The target was the ribosomal processing cysteine protease Prp from Eubacteriales.

Target sequence: MITIDIVRNKNNEIIGFTTSGHAYADEPGRDIVCAAVSMLTQTIVLGLYEVLEVKAAYSIKHGYLTCSIPEDISREKRQQVNILFETMVVGLKNIQENYCQYIDLHDKEV

Starting nanobody, numbered sequentially along its chain: QVQLQESGGGLVQPGGSLRLSCAASGFTFDDYNMSWVRQAPGEGREWVSFISYDGILRYYADSVKGRFTIARDNVKNTLYLLMDSLKSDDTAVYYCARIDDDEVYFPGEVVPDVWGQGTQVTVSS

Predicted starting complex, target first:
């Protein structure tokens, strides 16, 4: 099971996320799900830096990725970050629709 | 014992290419992010490149972007740096570095916990 936790502020804007765990099925579906989640989430982290020039606090280890951004960014940057993060969630939900037994997506307010 | 051993350095002409290798032992290589760092004579250490444990996330210093490629082989426990279009400013000792830091804010802000002994790259003018 891959657990994905989305963290939102009071304005319902995504301020961070964490992915943890593994798809423990030793089947071809496991490889696809792990690869899809890893590529999608790491691409978003890279996009924050490379495309938006937003510094994020992140940590990455085997079976673990966390990313968070400060809330005191400009309104323009906030809007751009929202697009990236919401696009990530769209992608994660799409993966979950085909592989629901491997993904547990939690969308939480802090 | 955790060890990192660099190889592949040498003397090369400007515009030439080199491939550095770093053999890792004493730890589970594919659990760790890795980096290359270089030190030119009389200067401090300069971060060169970063690669995540699975090879997906890759960062480069602006001075080497488009010319250097970082890669890893998690079966052979080896980190690589492919250097193309070498310039005299690339002359340095190149170090392989293991990253065990919970946060990475920006390229060059990582703090390695294990270093190799380095391999000399000399680009003759």
């Amino acid at each position: 099971m891959i657990t994905i936790d989305i963290v939102r502020n009071k304005n319902n804007e995504i301020i961070g996320f964490t992915t943890s765990g593994h798809a423990y099925a030793d089947e071809p579906g496991r490889d696809i799900v792990c690869a899809a989640v890893s590529m999608l989430t790491q691409t978003i982290v890279l996009g924050l830096y490379e495309v938006l020039e937003v510094k994020a606090a992140y940590s990455i280890k085997h079976g673990y990725l966390t990313c968070s951004i400060p809330e005191d960014i400009s309104r323009e940057k906030r809007q751009q970050v929202n697009i990236l993060f919401e696009t990530m969630v769209v992608g994660l939900k799409n993966i979950q629709e085909n592989y629901c037994q491997y993904i547990d997506l939690h969308d939480k307010e802090v | 014992q955790v060890q990192l051993q660099e190889s592949g350095g040498g003397l090369v002409q400007p515009g030439g290419s080199l491939r550095l290798s770093c053999a890792a032992s004493g730890f589970t290589f594919d659990d760790y992010n890795m980096s290359w760092v270089r030190q030119a004579p009389g200067e401090g250490r300069e971060w060169v490149s970063f690669i995540s444990y699975d090879g997906i996330l890759r960062y480069y210093a602006d001075s080497v972007k488009g010319r250097f490629t970082i890669a890893r082989d998690n079966v052979k426990n080896t980190l690589y740096l492919l250097m193309d279009s070498l310039k005299s400013d690339d002359t340095a000792v190149y170090y392989c570095a293991r990253i065990d830091d919970d946060e990475v804010y920006f390229p060059g802000e990582v703090v390695p916990d294990v270093w190799g002994q380095g391999t000399q790259v000399t680009v003759s003018s």

The structures and binding effects described here, however reasonable they look, were computed and not measured.

The first mutant combined Asn33Met and Ile56Thr. In the nanobody's CDR1, Asn33 had hydrogen-bonded to the backbone of target Ile60; in CDR2, Ile56 had rested against Ser38, Met39 and Gln42 on a target helix. The mutant was far inferior by the score, so the starting nanobody remained the working design. No reliable complex emerged to show which change was responsible.

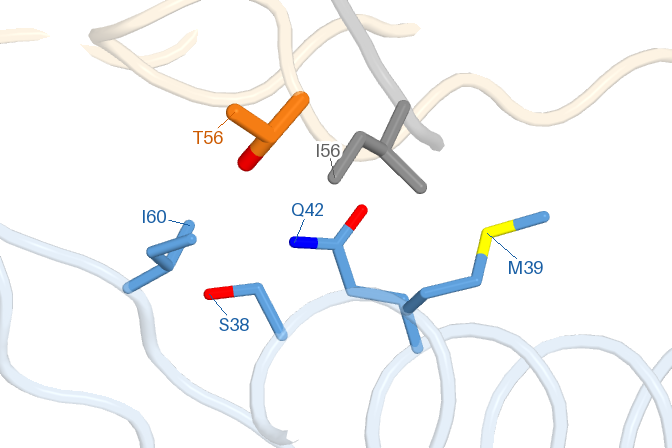
Ile56Thr is shown with the old side chain gray, the new one orange, and target Ser38, Met39, Gln42 and Ile60 blue. Only one of the repeated predictions is pictured each time, with dashes for its possible hydrogen bonds; the text follows the consensus of the predictions, so the two can differ.

Tyr53Leu, Ile56His and Glu103Met came next. Binder Tyr53 had covered Ile60, Lys61 and His62 on a target strand, Ile56 had met the helix, and Glu103 in CDR3 had grazed target Tyr58 and Ser59. By the score this combination was far inferior. Its placement was uncertain, though disturbing two CDR2 packing residues was a plausible cause.

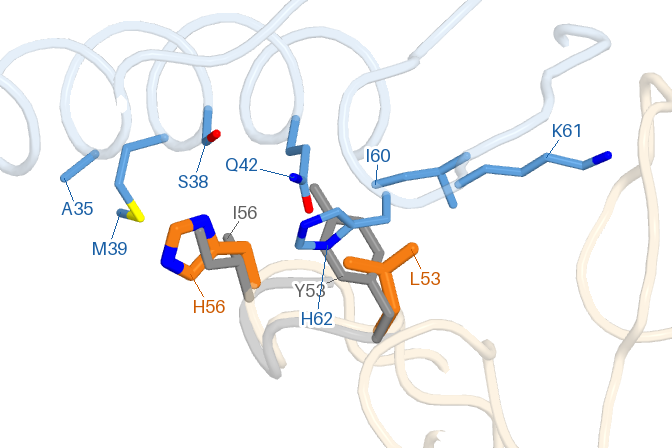
Tyr53Leu and Ile56His appear with target Ser38, Met39, Gln42 and Ile60 to His62.

Tyr53Ser alone removed the ring that lay across target Ile60 to His62. It proved inferior by the score. Serine scarcely reached His62, and the hydrogen bonds from binder Asp31 to target His62 and from binder Ser52 to target Gln42 disappeared. The broad ring probably both covered the strand and steadied its neighbours.

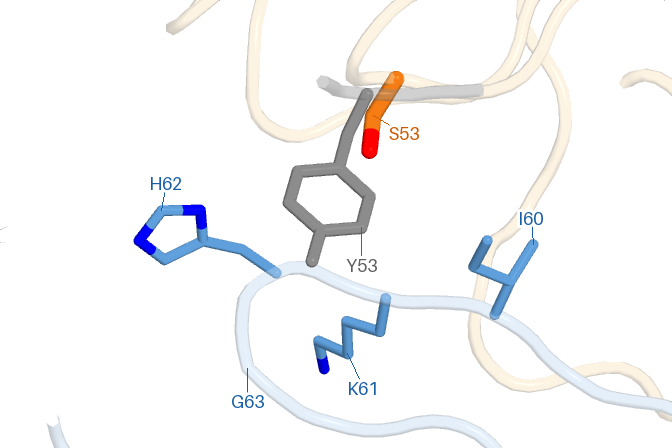
Tyr53Ser is drawn beside target Ile60 to Gly63.

In CDR3, Tyr105Trp was paired with Phe106Ile. Tyr105 had only skimmed target Ala56 to Tyr58, while Phe106 had leaned on target Lys55. The score rated the pair inferior, and the modelled complex was too uncertain to explain why.

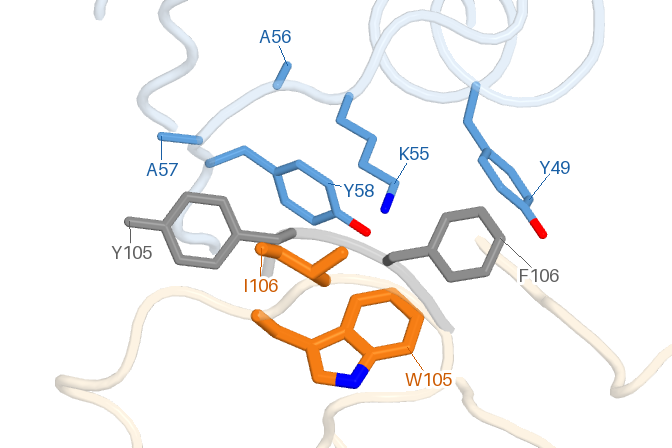
Tyr105Trp and Phe106Ile are overlaid on the earlier pose, near target Tyr49 and Lys55 to Tyr58.

Another mutant carried Asp31Glu, Tyr53Leu and Tyr105Gln. Asp31 had hydrogen-bonded to target His62, Tyr53 had covered that strand, and Tyr105 had made only glancing contact. The result was inferior by the score. Glu31 touched His62 without the bond, Leu53 reached target Lys61 and His62 but not Ile60, and Gln105 brushed target Tyr58. A poorer fit around His62 may have been the cost.

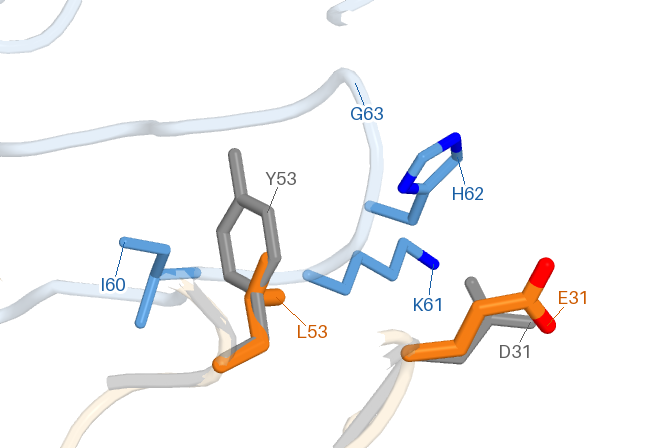
Tyr53Leu and Asp31Glu are shown against target Ile60 to Gly63.

Leu57Phe was tried with Tyr105Trp, again replacing the lightly engaged tyrosine. Binder Leu57 had nestled against target Leu46 and Tyr58, its backbone bonding to target Gln42. This mutant was inferior by the score and had no dependable placement. A rigid ring may have crowded the leucine's space, although tryptophan could also have contributed.

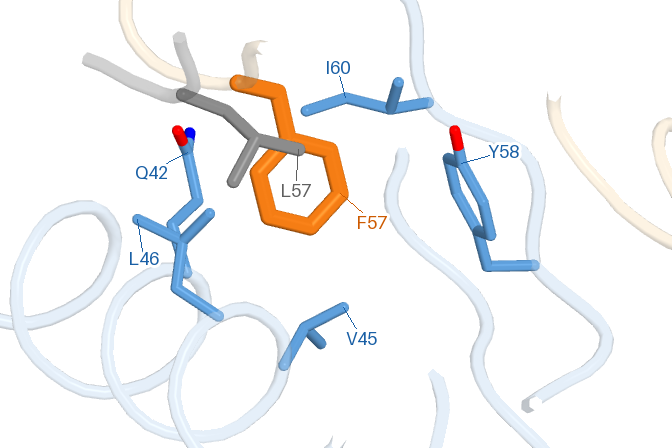
Leu57Phe sits among target Gln42, Val45, Leu46, Tyr58 and Ile60.

Tyr59Asn and Val104Glu made two positions more polar. Binder Tyr59 had contacted target Leu46, Tyr49 and Tyr58, and Val104 only Tyr58. Superior by the score, this mutant became the working design. Asn59 still met Tyr49, while Glu104 stretched across target Ala57, Tyr58 and Thr66 and hydrogen-bonded to Ser68. That longer reach may have outweighed a lost salt bridge between framework Lys65 and target Glu50, but neither change was tested alone.

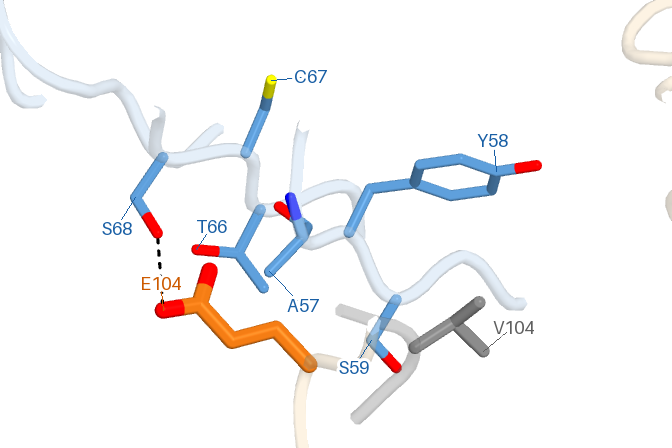
Val104Glu appears with target Ala57, Tyr58, Thr66 and Ser68, the old binder overlaid on the new pose.

Asn59Tyr then accompanied Phe106Tyr. Asn59 had touched target Tyr49, and Phe106 now lay against target Lys55, Ala56, Ala57 and Pro70. The pair was inferior by the score. Tyr59 added contact with target Tyr58 and the framework salt bridge returned, but Tyr106 lost Pro70. The added hydroxyl may have suited that largely nonpolar patch poorly, or binder position 59 may have favored asparagine.

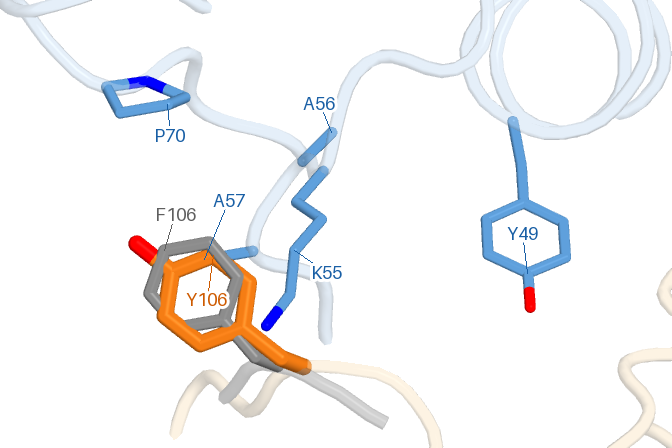
Phe106Tyr is drawn with target Tyr49, Lys55, Ala56, Ala57 and Pro70.

Phe50Met, Asp101Ser and Glu104Gln were introduced together. Phe50 had pressed on target Tyr58, Asp101 had bonded through its backbone to target Ser59, and Glu104 had reached target Ser68. The score judged this mutant superior, and it became the working design. Met50 and Ser101 preserved the old contacts, Gln104 added a hydrogen bond to target Thr66 and contact with Cys67, and binder Asn59 bonded to target Tyr58. An amide can donate as well as accept hydrogen bonds, which plausibly suited the Thr66 and Ser68 hydroxyls, though the gain belonged to the three changes jointly.

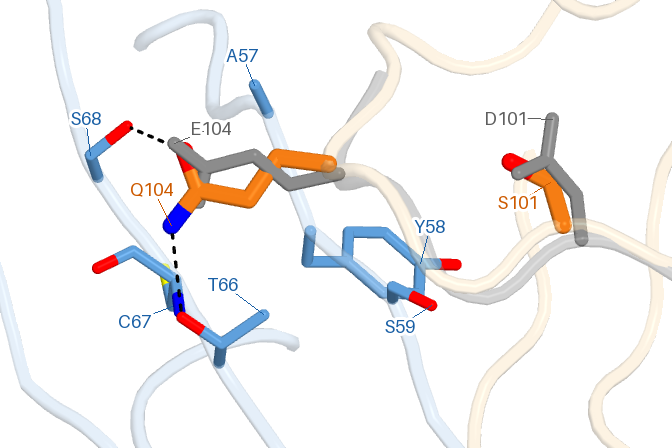
Glu104Gln and Asp101Ser are shown with target Ala57 to Ser59 and Thr66 to Ser68.

Asn33Tyr, Tyr53Leu and Ile56Thr altered residues that had, respectively, bonded to the target's Ile60 backbone, covered its Ile60 to His62 stretch, and touched its Gln42. The outcome was far inferior by the score. No convincing complex formed in the model; a bulky ring at position 33 may have obstructed the strand, compounding the loss of Tyr53.

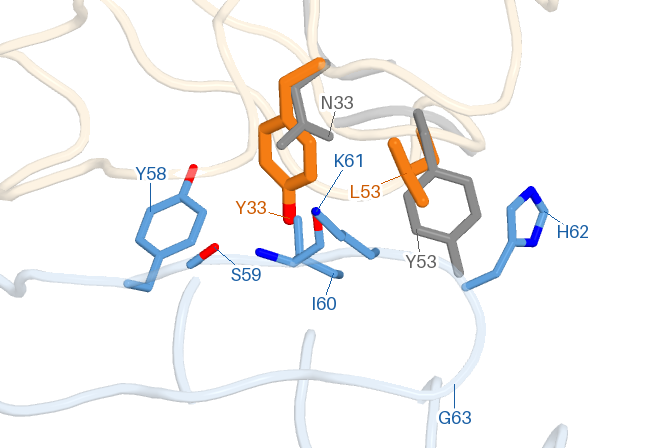
Asn33Tyr and Tyr53Leu are superimposed on the earlier pose beside target Tyr58 to Gly63.

The next changes were Asp54Asn, Ser101Pro and Tyr105Ile. Asp54 had hydrogen-bonded to target Gln42, while the backbones of Ser101 and Tyr105 had bonded to target Ser59 and Tyr58. By the score, the mutant was far inferior. All three bonds gave way to marginal contacts. Proline lacks a backbone NH and restricts loop shape, so it may have helped unpair CDR3 from the target strand.

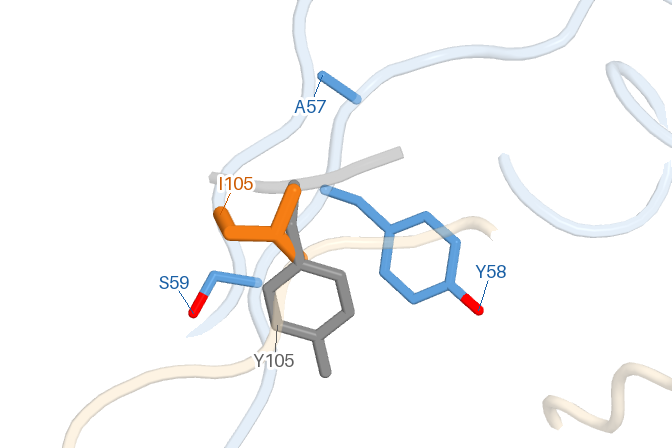
Tyr105Ile appears alongside target Ala57, Tyr58 and Ser59.

Tyr53Asp, Leu57Ile and Arg58Met all fell in CDR2. Tyr53 had covered the strand, Leu57 had fitted among target Gln42, Val45, Leu46, Tyr58 and Ile60, and Arg58 had hardly reached target Leu46 and Glu50. This set came out far inferior by the score. Its pose was unresolved, but altering two broadly packed side chains was a likely cause.

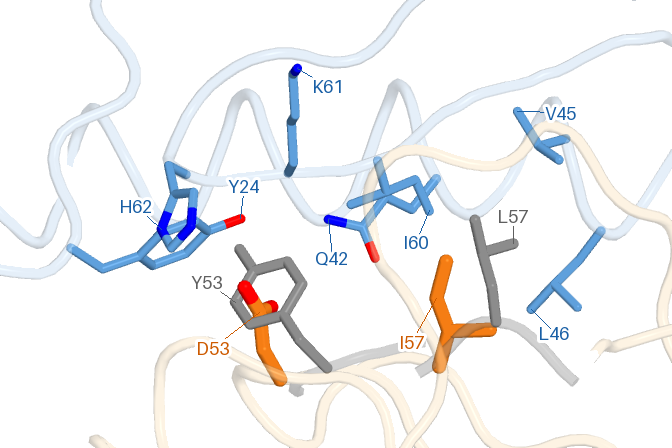
Leu57Ile and Tyr53Asp are drawn with target Gln42, Val45, Leu46 and Ile60 to His62.

Asn33Ser shortened the side chain that bonded to the backbone of target Ile60. The single change was superior by the score and entered the working design. Serine kept the bond, binder Asp31 gained backbone pairing and packing with target His62, and binder Ser52 bonded to target Gln42, although a few other contacts lapsed. The smaller residue probably let CDR1 settle better against the strand.

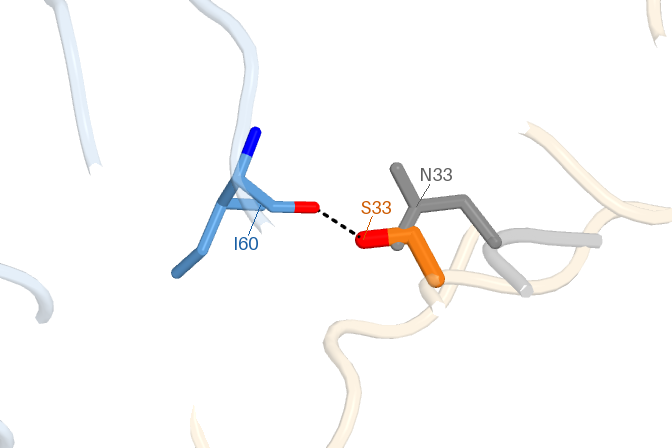
Asn33Ser is shown next to target Ile60.

Ser33Val put a small nonpolar residue in place of that same partner of the Ile60 backbone. The score found it inferior. Valine touched target Ile60 but offered no side-chain hydrogen bond, suggesting that this position needed polarity as well as small size.

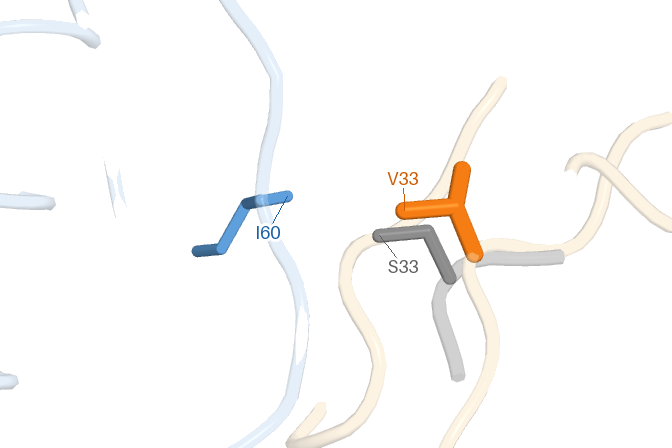
Ser33Val is shown next to target Ile60.

Tyr105Asp replaced a residue that had packed against target Ser59 and paired backbone to backbone with target Tyr58. The mutant was about equal by the score, and the working design kept tyrosine. Aspartate lost the packing but retained the pairing, so the main chain apparently mattered more here than the ring.

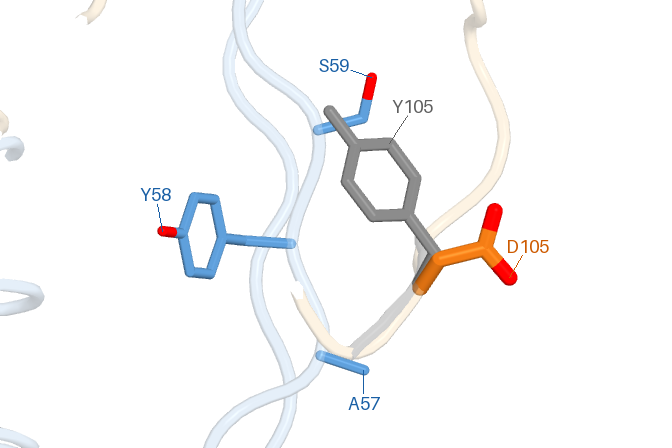
Tyr105Asp appears with target Ala57, Tyr58 and Ser59.

Asp31Tyr, Ser52Leu and Asp54Tyr enlarged three polar residues. Asp31 had bonded to target His62, Ser52 to target Gln42, and Asp54 to target Ser38 and Gln42. Together they were far inferior by the score. The binder could not be placed with confidence, perhaps because bulky groups had displaced a close network of hydrogen bonds.

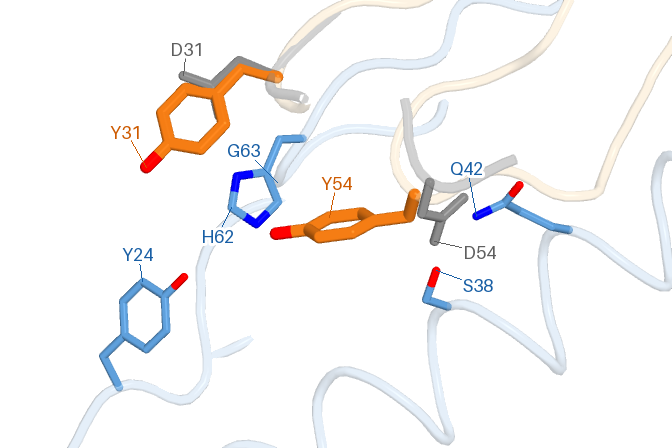
Asp54Tyr and Asp31Tyr are overlaid on the earlier pose near target Ser38, Gln42 and His62.

Arg58Asn, Asn59Ile and Pro107Tyr made up another mutant. Arg58 had grazed target Leu46 and Glu50, Asn59 had bonded to target Tyr58, and Pro107 had rested on target Tyr49 and Tyr58. It was inferior by the score. Tyr107 gained a backbone bond to Tyr49 but left Tyr58, while Asn58 and Ile59 made only faint contact. Losing the asparagine's bond and the proline's packing may have outweighed gains elsewhere.

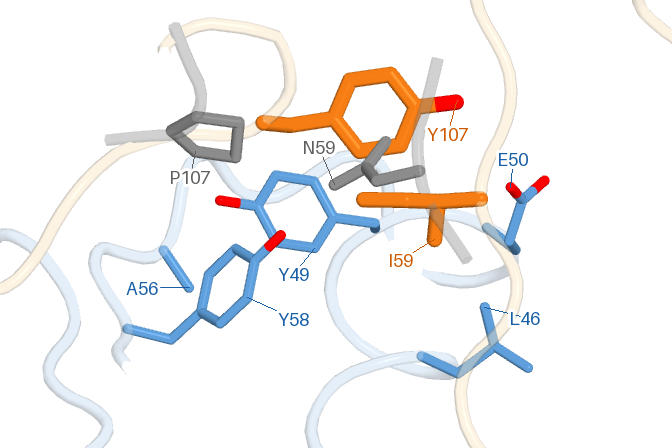
Pro107Tyr and Asn59Ile are drawn with target Leu46, Tyr49, Glu50 and Tyr58.

The best design overall, far superior to the start by the score and with a confidently predicted interface, carried Asn33Ser, Phe50Met, Tyr59Asn, Asp101Ser and Val104Gln.

Its sequence was: QVQLQESGGGLVQPGGSLRLSCAASGFTFDDYSMSWVRQAPGEGREWVSMISYDGILRNYADSVKGRFTIARDNVKNTLYLLMDSLKSDDTAVYYCARIDSDEQYFPGEVVPDVWGQGTQVTVSS

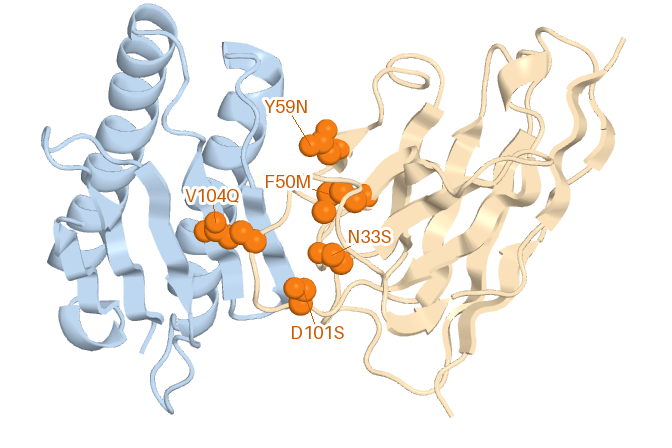
The whole complex is shown with the target pale blue, the binder pale orange, and side chains that differ from the start as orange spheres.

The predictions favored a binder that followed the target strand from Tyr58 to His62, using backbone hydrogen bonds from positions 31, 101 and 105, a small polar side chain at 33 and a tyrosine ring at 53. Binder Asp100 and Asp102 supplied charge partners for target Lys61. Against the helix around target Gln42, the preferred binder kept compact hydrogen-bonding residues at 52 and 54 and aliphatic packing from Ile56 and Leu57. Its Met50, Asn59 and Pro107 surrounded target Tyr58, its Phe106 covered target Lys55 to Ala57, and a long polar side chain at 104 reached target Thr66 and Ser68.

The predictions disfavored removing the ring at 53 or the hydrogen-bonding group at 33. With less certainty, because the changes came in groups, they also argued against bulk at 31, 52 and 54, replacement of Ile56, Leu57 or Phe106, and proline at 101, where the binder's backbone met the target.